Designing a minibinder for a SinR family protein

The target is a SinR family protein from Acetobacteraceae.

Target sequence, possibly a single domain: MTTYIVAYERLPGQDYAELEQKLASFSEGFHEIDNFWLIGSNLIIADLRDVLSKLLPEGAKLMVMKYVPHNSMEMGAAAWHGFSLTQEGWLAQNL

Starting binder sequence: LVEEMLRRAEKLLESLSEKRRRKILNKFRRYFHYAEYAIRQNNPDGLREVEDMVLTQLRPALGEEYERRKPYYERAVKDILRELERRVRAQ

Predicted complex (target, then binder):
């Protein structure tokens, strides 16, 4: 069970109900900031990003980051959707 | 073992400048060491995570070349990690 940080862009006039229903379905969820969720999942980050991005309104950006507790042997990871190639370059270089 | 996998991965980056290629290979060295650890722990999800991390570096670095030949890069990375797994288990 991995804790993931999920953040997404909210575009005007778009419907996020299906995405947010999916996010609410994950165990041990925390949602107290708009468009920002902490969730638990056994999916690897790439699979989780793909599941969520299919429910994201077209044109919106999404970021998933793996929270790695202090002293964990896990490697940090990030996955994203909807960014330009230039923006992906920055994310890949720095995350 | 990791350095041989890095030699194989370097071939995928031949179109990049030397500076940019070395920067990416330094990340791959860390990823492949983590993959070796995951193999020794019998953690197949860790191996899949590394596969994604490598492909995530390749996409913005190679741009349209990556998209044009996506199945080639996906297979090449999978083969590199499969070979790493084989060598680790043979030790």
């Amino acid at each position: 069970m991995t804790t993931y940080i999920v953040a997404y862009e909210r575009l005007p006039g778009q419907d996020y109900a299906e995405l947010e229903q999916k996010l609410a379905s994950f165990s041990e969820g925390f949602h107290e900031i708009d468009n920002f969720w902490l969730i638990g999942s056994n999916l690897i980050i790439a699979d989780l990003r793909d599941v969520l991005s299919k429910l994201l309104p077209e044109g919106a950006k999404l970021m998933v980051m793996k929270y790695v507790p202090h002293n964990s042997m896990e490697m940090g990871a990030a996955a994203w959707h909807g960014f330009s190639l230039t923006q992906e370059g920055w994310l890949a270089q720095n995350l | 073992l990791v350095e041989e996998m890095l030699r194989r991965a370097e071939k995928l980056l031949e179109s990049l400048s030397e500076k940019r290629r070395r920067k990416i290979l330094n990340k791959f060295r860390r990823y492949f060491h983590y993959a070796e650890y995951a193999i020794r722990q019998n953690n197949p999800d860790g191996l899949r995570e590394v596969e994604d991390m490598v492909l995530t570096q390749l996409r913005p670095a190679l741009g349209e070349e990556y998209e044009r030949r996506k199945p080639y890069y996906e297979r090449a990375v999978k083969d590199i990690l499969r070979e790493l797994e084989r060598r680790v288990r043979a030790q």

All structures and binding effects here are computed predictions, not experimental measurements.

1. Problem: The binder's Asp45, in helix 3, rests against target Ile44. Is binding lost on changing Asp45 to Ala? Solution: No, predicted binding is preserved, and the starting sequence remains the working design. Alanine only grazes Ile44, and binder Glu49 loses its contact with that residue, suggesting that neither contact contributes much.

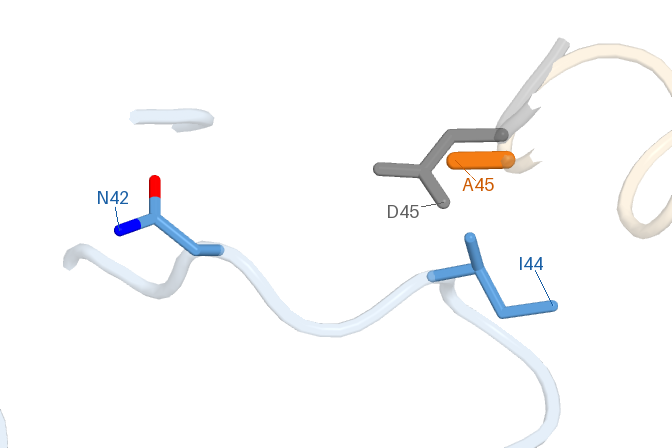
Asp45 to Ala near target Asn42 and Ile44, with the old side chain gray, the new one orange and target residues blue. Each close-up shows one of several predicted models, with close polar atoms joined by dashes; the text follows the consensus of the predictions, so the two can differ.

2. Problem: Binder Gln57, in helix 3, lies against target Ala92 and hydrogen bonds to its backbone. Determine whether binding rises after changing Gln57 to Ala. Solution: No, it is predicted to fall, so Gln57 stays. Alanine hardly reaches Ala92, and its side chain cannot hydrogen bond, which probably explains the decline. Binder Lys27 also switches its hydrogen bond from the backbone of target Gln93 to that of Leu95.

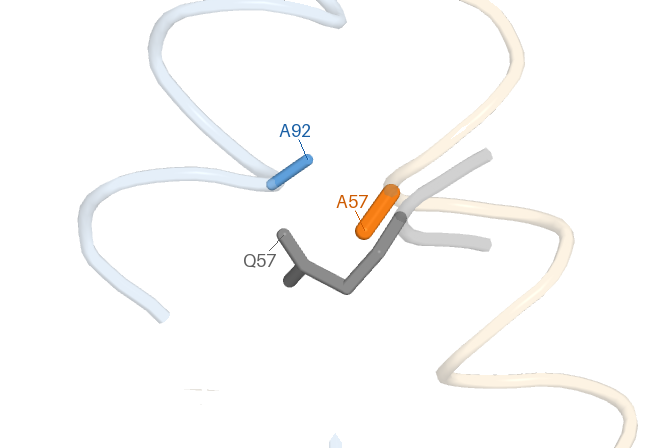
Gln57 to Ala beside target Ala92.

3. Problem: Binder Arg30, in helix 2, only brushes target Met75. Characterise the effect on binding of changing Arg30 to Gln. Solution: Neutral: modelled binding is essentially unaltered, and Arg30 stays. Glutamine makes the same glancing contact, so this position seems peripheral.

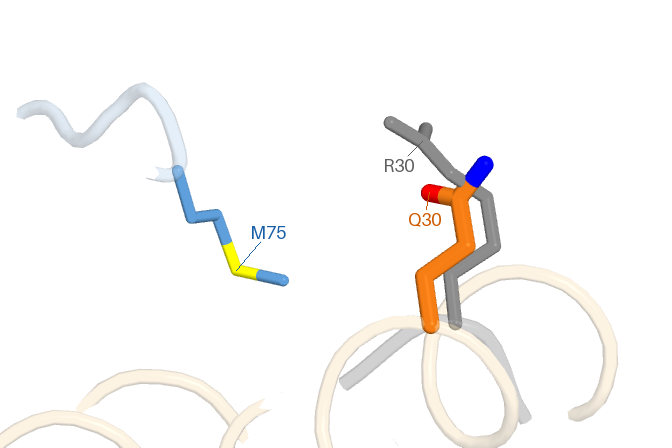
Arg30 to Gln beside target Met75.

4. Problem: Binder Ala38, in helix 2, has no consistent contact with the target. After changing Ala38 to Val, how well does this binder bind? Solution: Probably better than before, according to the prediction, and Val38 joins the working design. Valine makes no lasting target contact either, so the contacts do not explain the gain. Its extra bulk may improve packing within the binder.

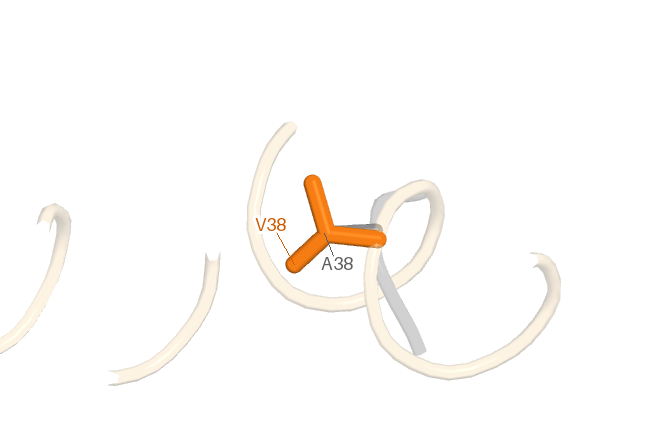
Ala38 to Val, with no target residue close enough to draw.

5. Problem: Binder Asp52, in helix 3, sits against target Ala46. Is binding lower or higher after changing Asp52 to Asn? Solution: Neither; it is computed to be essentially the same, and Asp52 stays. Asparagine, similar in size but uncharged, keeps the Ala46 contact, suggesting that the charge matters little here.

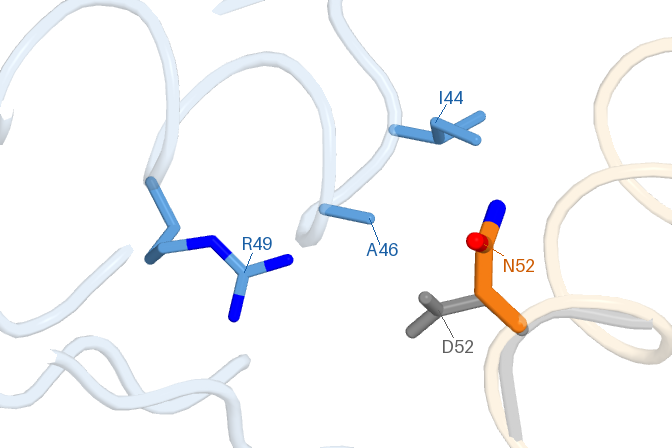
Asp52 to Asn near target Ile44, Ala46 and Arg49.

6. Problem: In binder helix 3, Arg48 leans on target Ile44 and forms a salt bridge with target Asp47, while Arg59 pairs with target Glu88. Is the variant changing Arg48 to Tyr and Arg59 to Pro an improvement over the working design? Solution: No, it is a large step backward in predicted binding, and both arginines stay. Tyr48 still meets Ile44, Pro59 only skims target Leu85 and Glu88, and both salt bridges disappear. Lost charge pairing and proline's tendency to disrupt helices are plausible causes, but this variant cannot separate them.

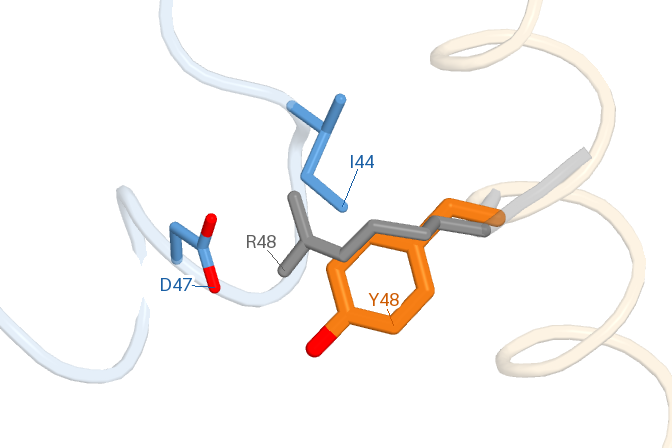
Arg48 to Tyr near target Ile44 and Asp47.

7. Problem: In binder helix 3, Met53 contacts target Met75, and Pro60 contacts target Glu88 and Gly89. Is binding lost on changing Met53 to Leu and Pro60 to Tyr? Solution: No, a gain is predicted, and both changes enter the working design. Leu53 lightly touches target Met75 and Ala77. Tyr60 lies against target Trp80, Leu85, Glu88 and Ala92 and hydrogen bonds to Trp80 and Glu88, although binder Arg59 loses its salt bridge. The ring's contacts, or the removal of a proline from the helix, may help, but neither change can be credited alone.

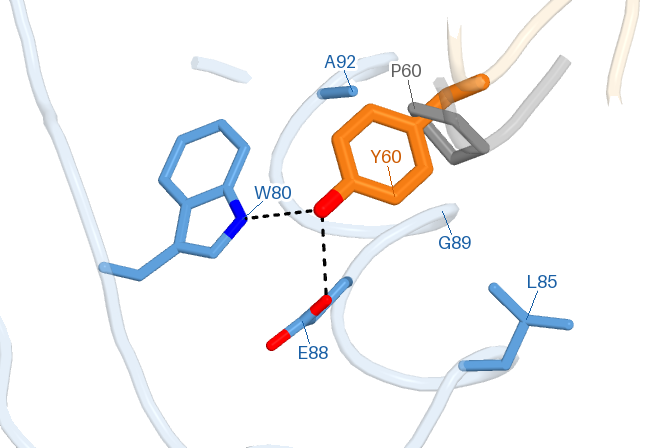
Pro60 to Tyr among target Trp80, Leu85, Glu88, Gly89 and Ala92.

8. Problem: Binder Asp52 still rests on target Ala46. Determine whether binding rises after changing Asp52 to Tyr. Solution: Yes, predicted binding rises, and Tyr52 is carried forward. It spreads across target Ile45, Ala46 and Ala79 and hydrogen bonds to the backbone of Ala78. The ring probably covers a nonpolar patch that aspartate and asparagine are too small and polar to exploit.

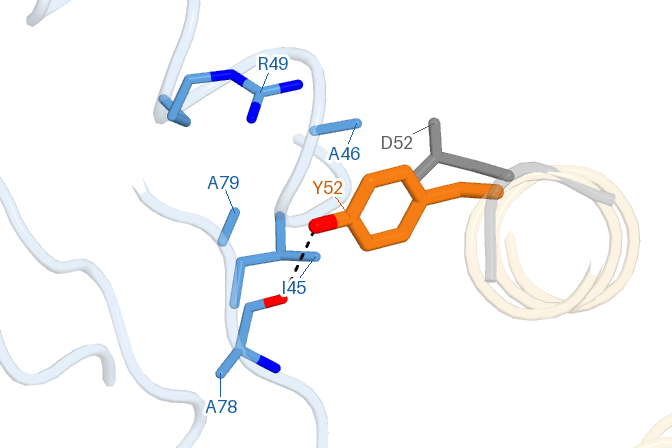
Asp52 to Tyr among target Ile45, Ala46, Arg49, Ala78 and Ala79.

9. Problem: Binder Tyr60 now contacts target Trp80, Glu88 and Ala92, hydrogen bonding to Trp80 and Glu88. Characterise the effect on binding of changing Tyr60 to Lys. Solution: Unfavourable: modelled binding suffers, so Tyr60 stays. Lysine keeps only the Ala92 contact and forms no salt bridge with Glu88. An unpaired charge on this partly nonpolar surface may be costly.

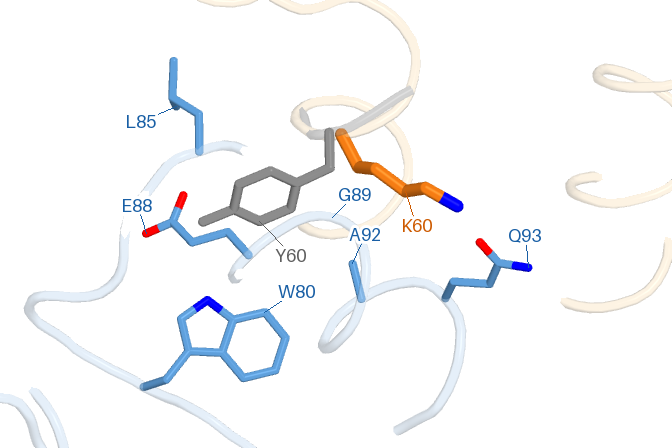
Tyr60 to Lys near target Trp80, Leu85, Glu88 and Ala92.

10. Problem: Binder Arg48 touches target Ile44 and pairs with Asp47, while binder Tyr52 covers target Ile45, Ala46 and Ala79 and bonds to the Ala78 backbone. After changing Arg48 to Tyr and Tyr52 to Trp, how well does this binder bind? Solution: Far less well than before, by prediction, and neither change is kept. Both new rings retain the old packing partners, but the Asp47 salt bridge and Ala78 hydrogen bond vanish, and binder Thr56 loses contact with target Trp80. Packing apparently cannot replace these polar interactions, though each change's share is unknown.

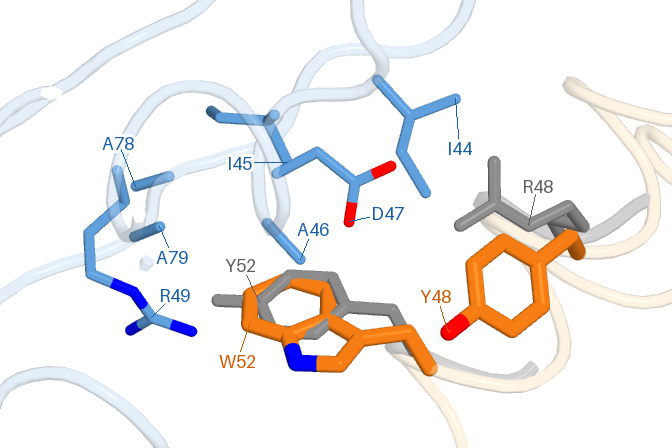
Arg48 to Tyr and Tyr52 to Trp near target Ile44, Ile45, Ala46, Asp47, Ala78 and Ala79.

11. Problem: Binder Ser17 sits in a loop without any lasting target contact. Is binding lower or higher after changing Ser17 to Pro? Solution: Neither; predicted binding is essentially the same, and Ser17 stays. Proline also remains clear of the target, and the loop presumably tolerates its rigidity.

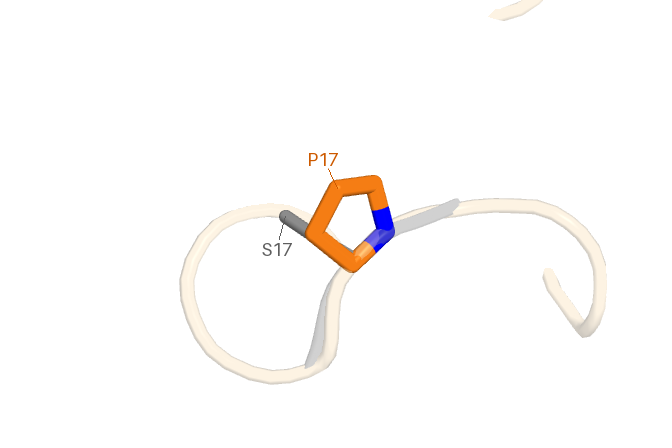
Ser17 to Pro, with no target residue close enough to draw.

12. Problem: Binder Lys23, in helix 2, has no regular target partner, whereas binder Tyr60 engages target Trp80, Glu88 and Ala92. Is the variant changing Lys23 to Arg and Tyr60 to Ala an improvement over the working design? Solution: No, its computed binding is on par, and neither change is adopted. Arg23 just reaches target Gln93, and Ala60 only grazes Ala92. Binder Arg59 regains its salt bridge with Glu88, which may offset the missing ring, as might Arg23. Tyrosine at position 60 therefore seems replaceable, at least in this combination.

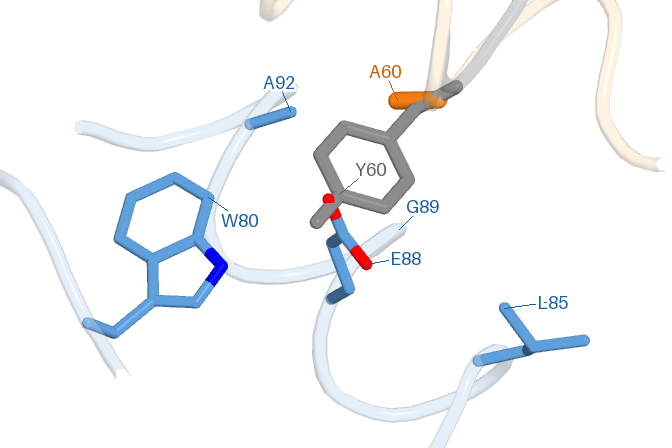
Tyr60 to Ala near target Trp80, Leu85, Glu88, Gly89 and Ala92.

13. Problem: Binder Tyr34, in helix 2, lies against target Glu74 and Met75 and hydrogen bonds to Glu74. Is binding lost on changing Tyr34 to Leu? Solution: Yes, predicted binding declines sharply, so Tyr34 stays. Leucine keeps the Met75 contact but loses Glu74 altogether. Hydrophobic contact alone seems insufficient without tyrosine's reach and hydroxyl group.

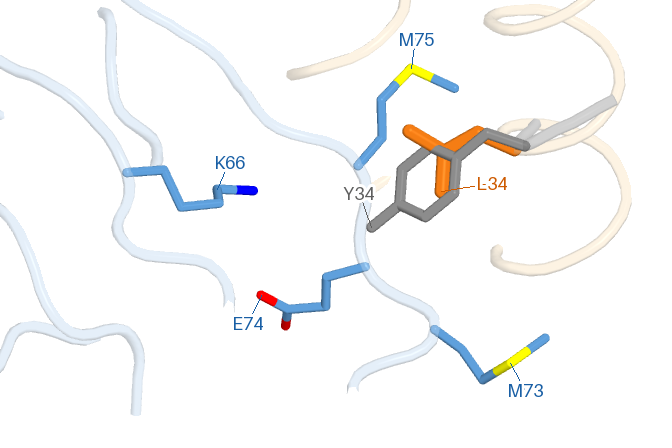
Tyr34 to Leu near target Lys66, Met73, Glu74 and Met75.

14. Problem: Binder Glu49, in helix 3, forms a salt bridge with target Lys66 but also sits near the negatively charged target Glu74. Determine whether binding rises after changing Glu49 to Tyr. Solution: No, modelled binding falls steeply, and Glu49 stays. Tyrosine meets target Ile45 and Ala77 and hydrogen bonds to the Gly76 backbone, but the salt bridge is gone and binder Tyr60 loses its hold on target Trp80. These losses probably outweigh both the new contacts and any relief from repulsion.

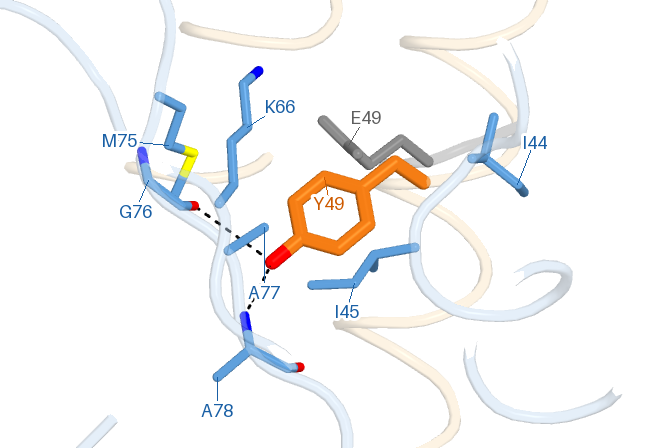
Glu49 to Tyr near target Ile45, Lys66, Gly76 and Ala77.

15. Problem: Binder Tyr34 still spans target Glu74 and Met75, with a hydrogen bond to Glu74. Characterise the effect on binding of changing Tyr34 to Asp. Solution: Strongly unfavourable: predicted binding suffers greatly, and Tyr34 is retained. Like leucine, aspartate keeps only the Met75 contact, again pointing to the lost Glu74 interaction. Its negative charge is also an unlikely partner for a glutamate.

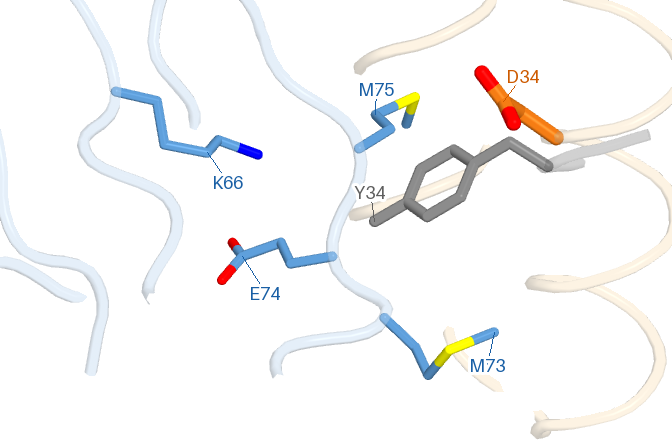
Tyr34 to Asp near target Lys66, Met73, Glu74 and Met75.

16. Problem: Binder Arg30 makes only marginal contact with target Met75. After changing Arg30 to Asp, how well does this binder bind? Solution: It is expected to bind about as well as before, and Arg30 stays. Aspartate likewise just brushes Met75, while binder Leu53 settles against that residue. Since neither removing nor reversing the charge matters, position 30 probably contributes little.

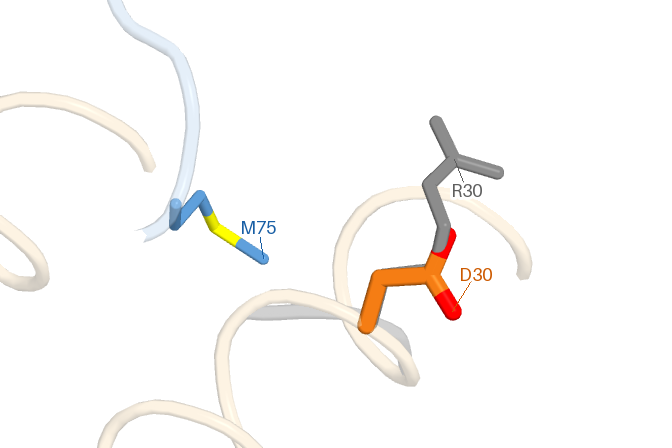
Arg30 to Asp beside target Met75.

17. Problem: Binder Leu53, in helix 3, now fits against target Ala77. Is binding lower or higher after changing Leu53 to Ile? Solution: Lower in the prediction, so Leu53 stays. Isoleucine only skims target Met75, Gly76 and Ala77. It matches leucine in size but branches closer to the backbone, which probably loosens the fit against this stretch of the target.

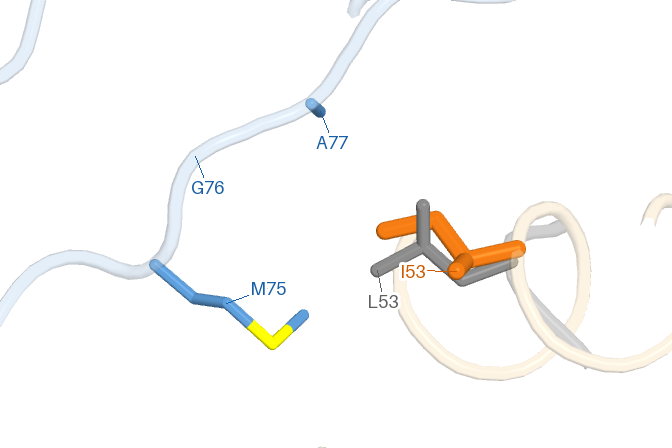
Leu53 to Ile near target Met75, Gly76 and Ala77.

18. Problem: Binder Lys27, in helix 2, hydrogen bonds to the backbone of target Ala92 and Gln93. Is the Lys27 to Val variant an improvement over the working design? Solution: No, it is a step backward in computed binding, and Lys27 stays. Valine makes no sustained target contact. Lysine's long reach and amino group likely suit the exposed carbonyls at the end of this target helix.

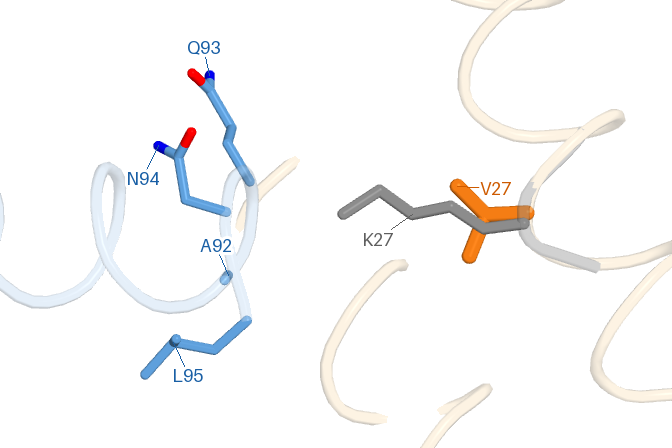
Lys27 to Val near target Ala92, Gln93, Asn94 and Leu95.

19. Problem: Binder Lys23 has no persistent contact with the target. Is binding lost on changing Lys23 to Leu? Solution: No, predicted binding is preserved, and Lys23 stays. Leucine finds no partner either, so the position seems to lie outside the interface. Binder Lys27 loses its hydrogen bond to target Ala92 at no apparent cost.

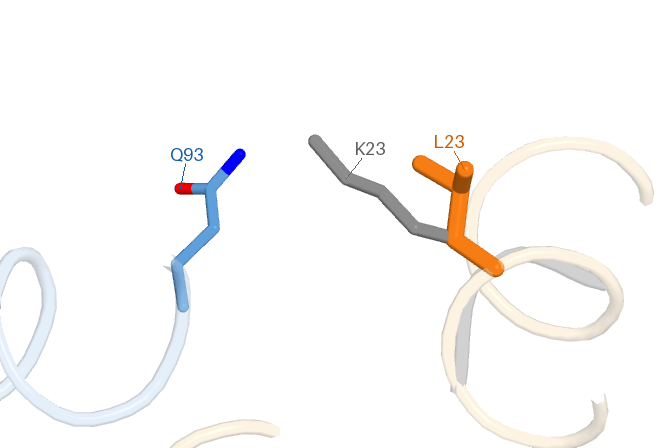
Lys23 to Leu near target Gln93.

The best design overall carries Ala38 to Val, Asp52 to Tyr, Met53 to Leu and Pro60 to Tyr. It is predicted to bind far better than the starting binder, and its interface is modelled with confidence.

Final binder sequence: LVEEMLRRAEKLLESLSEKRRRKILNKFRRYFHYAEYVIRQNNPDGLREVEYLVLTQLRYALGEEYERRKPYYERAVKDILRELERRVRAQ

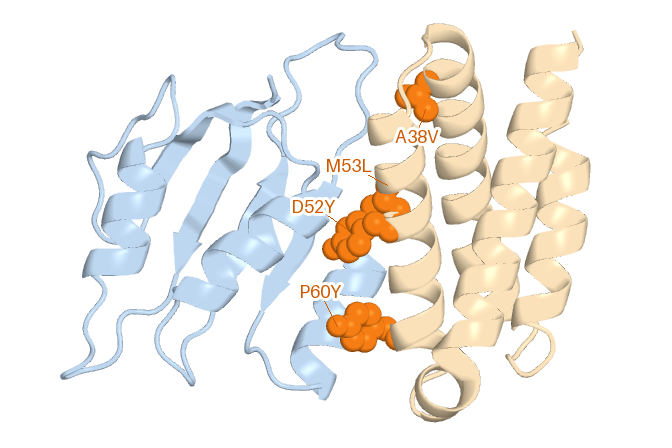
The final complex, with the target pale blue, the binder pale orange and side chains that differ from the start as orange spheres.

The predictions favour a binder that combines close packing with well-placed polar groups on helices 2 and 3. On helix 2, they favour tyrosine at position 34 to reach target Glu74 and Met75, and lysine at 27 for the backbone of target Ala92 and Gln93. Valine is preferred to alanine at 38, perhaps indirectly. Binder Tyr31, Tyr37 and Thr56 contact target Met75, Met73 and Trp80 respectively, but are untested.

On helix 3, they favour glutamate at 49 for target Lys66, tyrosine at 52 over target Ile45, Ala46 and Ala79, leucine at 53 against target Ala77, and glutamine at 57 for the target's Ala92 backbone. Arginine at 48, facing target Asp47, looks worth keeping, although the evidence comes only from paired changes. Tyrosine at 60 suits target Trp80 and Glu88, though alanine does about as well alongside binder Arg23. Binder positions 17, 23, 30 and 45 tolerate the changes tried.

The predictions argue against shortening binder residues 27, 34 or 57, placing isoleucine at 53 or lysine at 60, and trading the salt bridge at 49, and probably that at 48, for an aromatic ring. Adding proline within helix 3 is also suspect.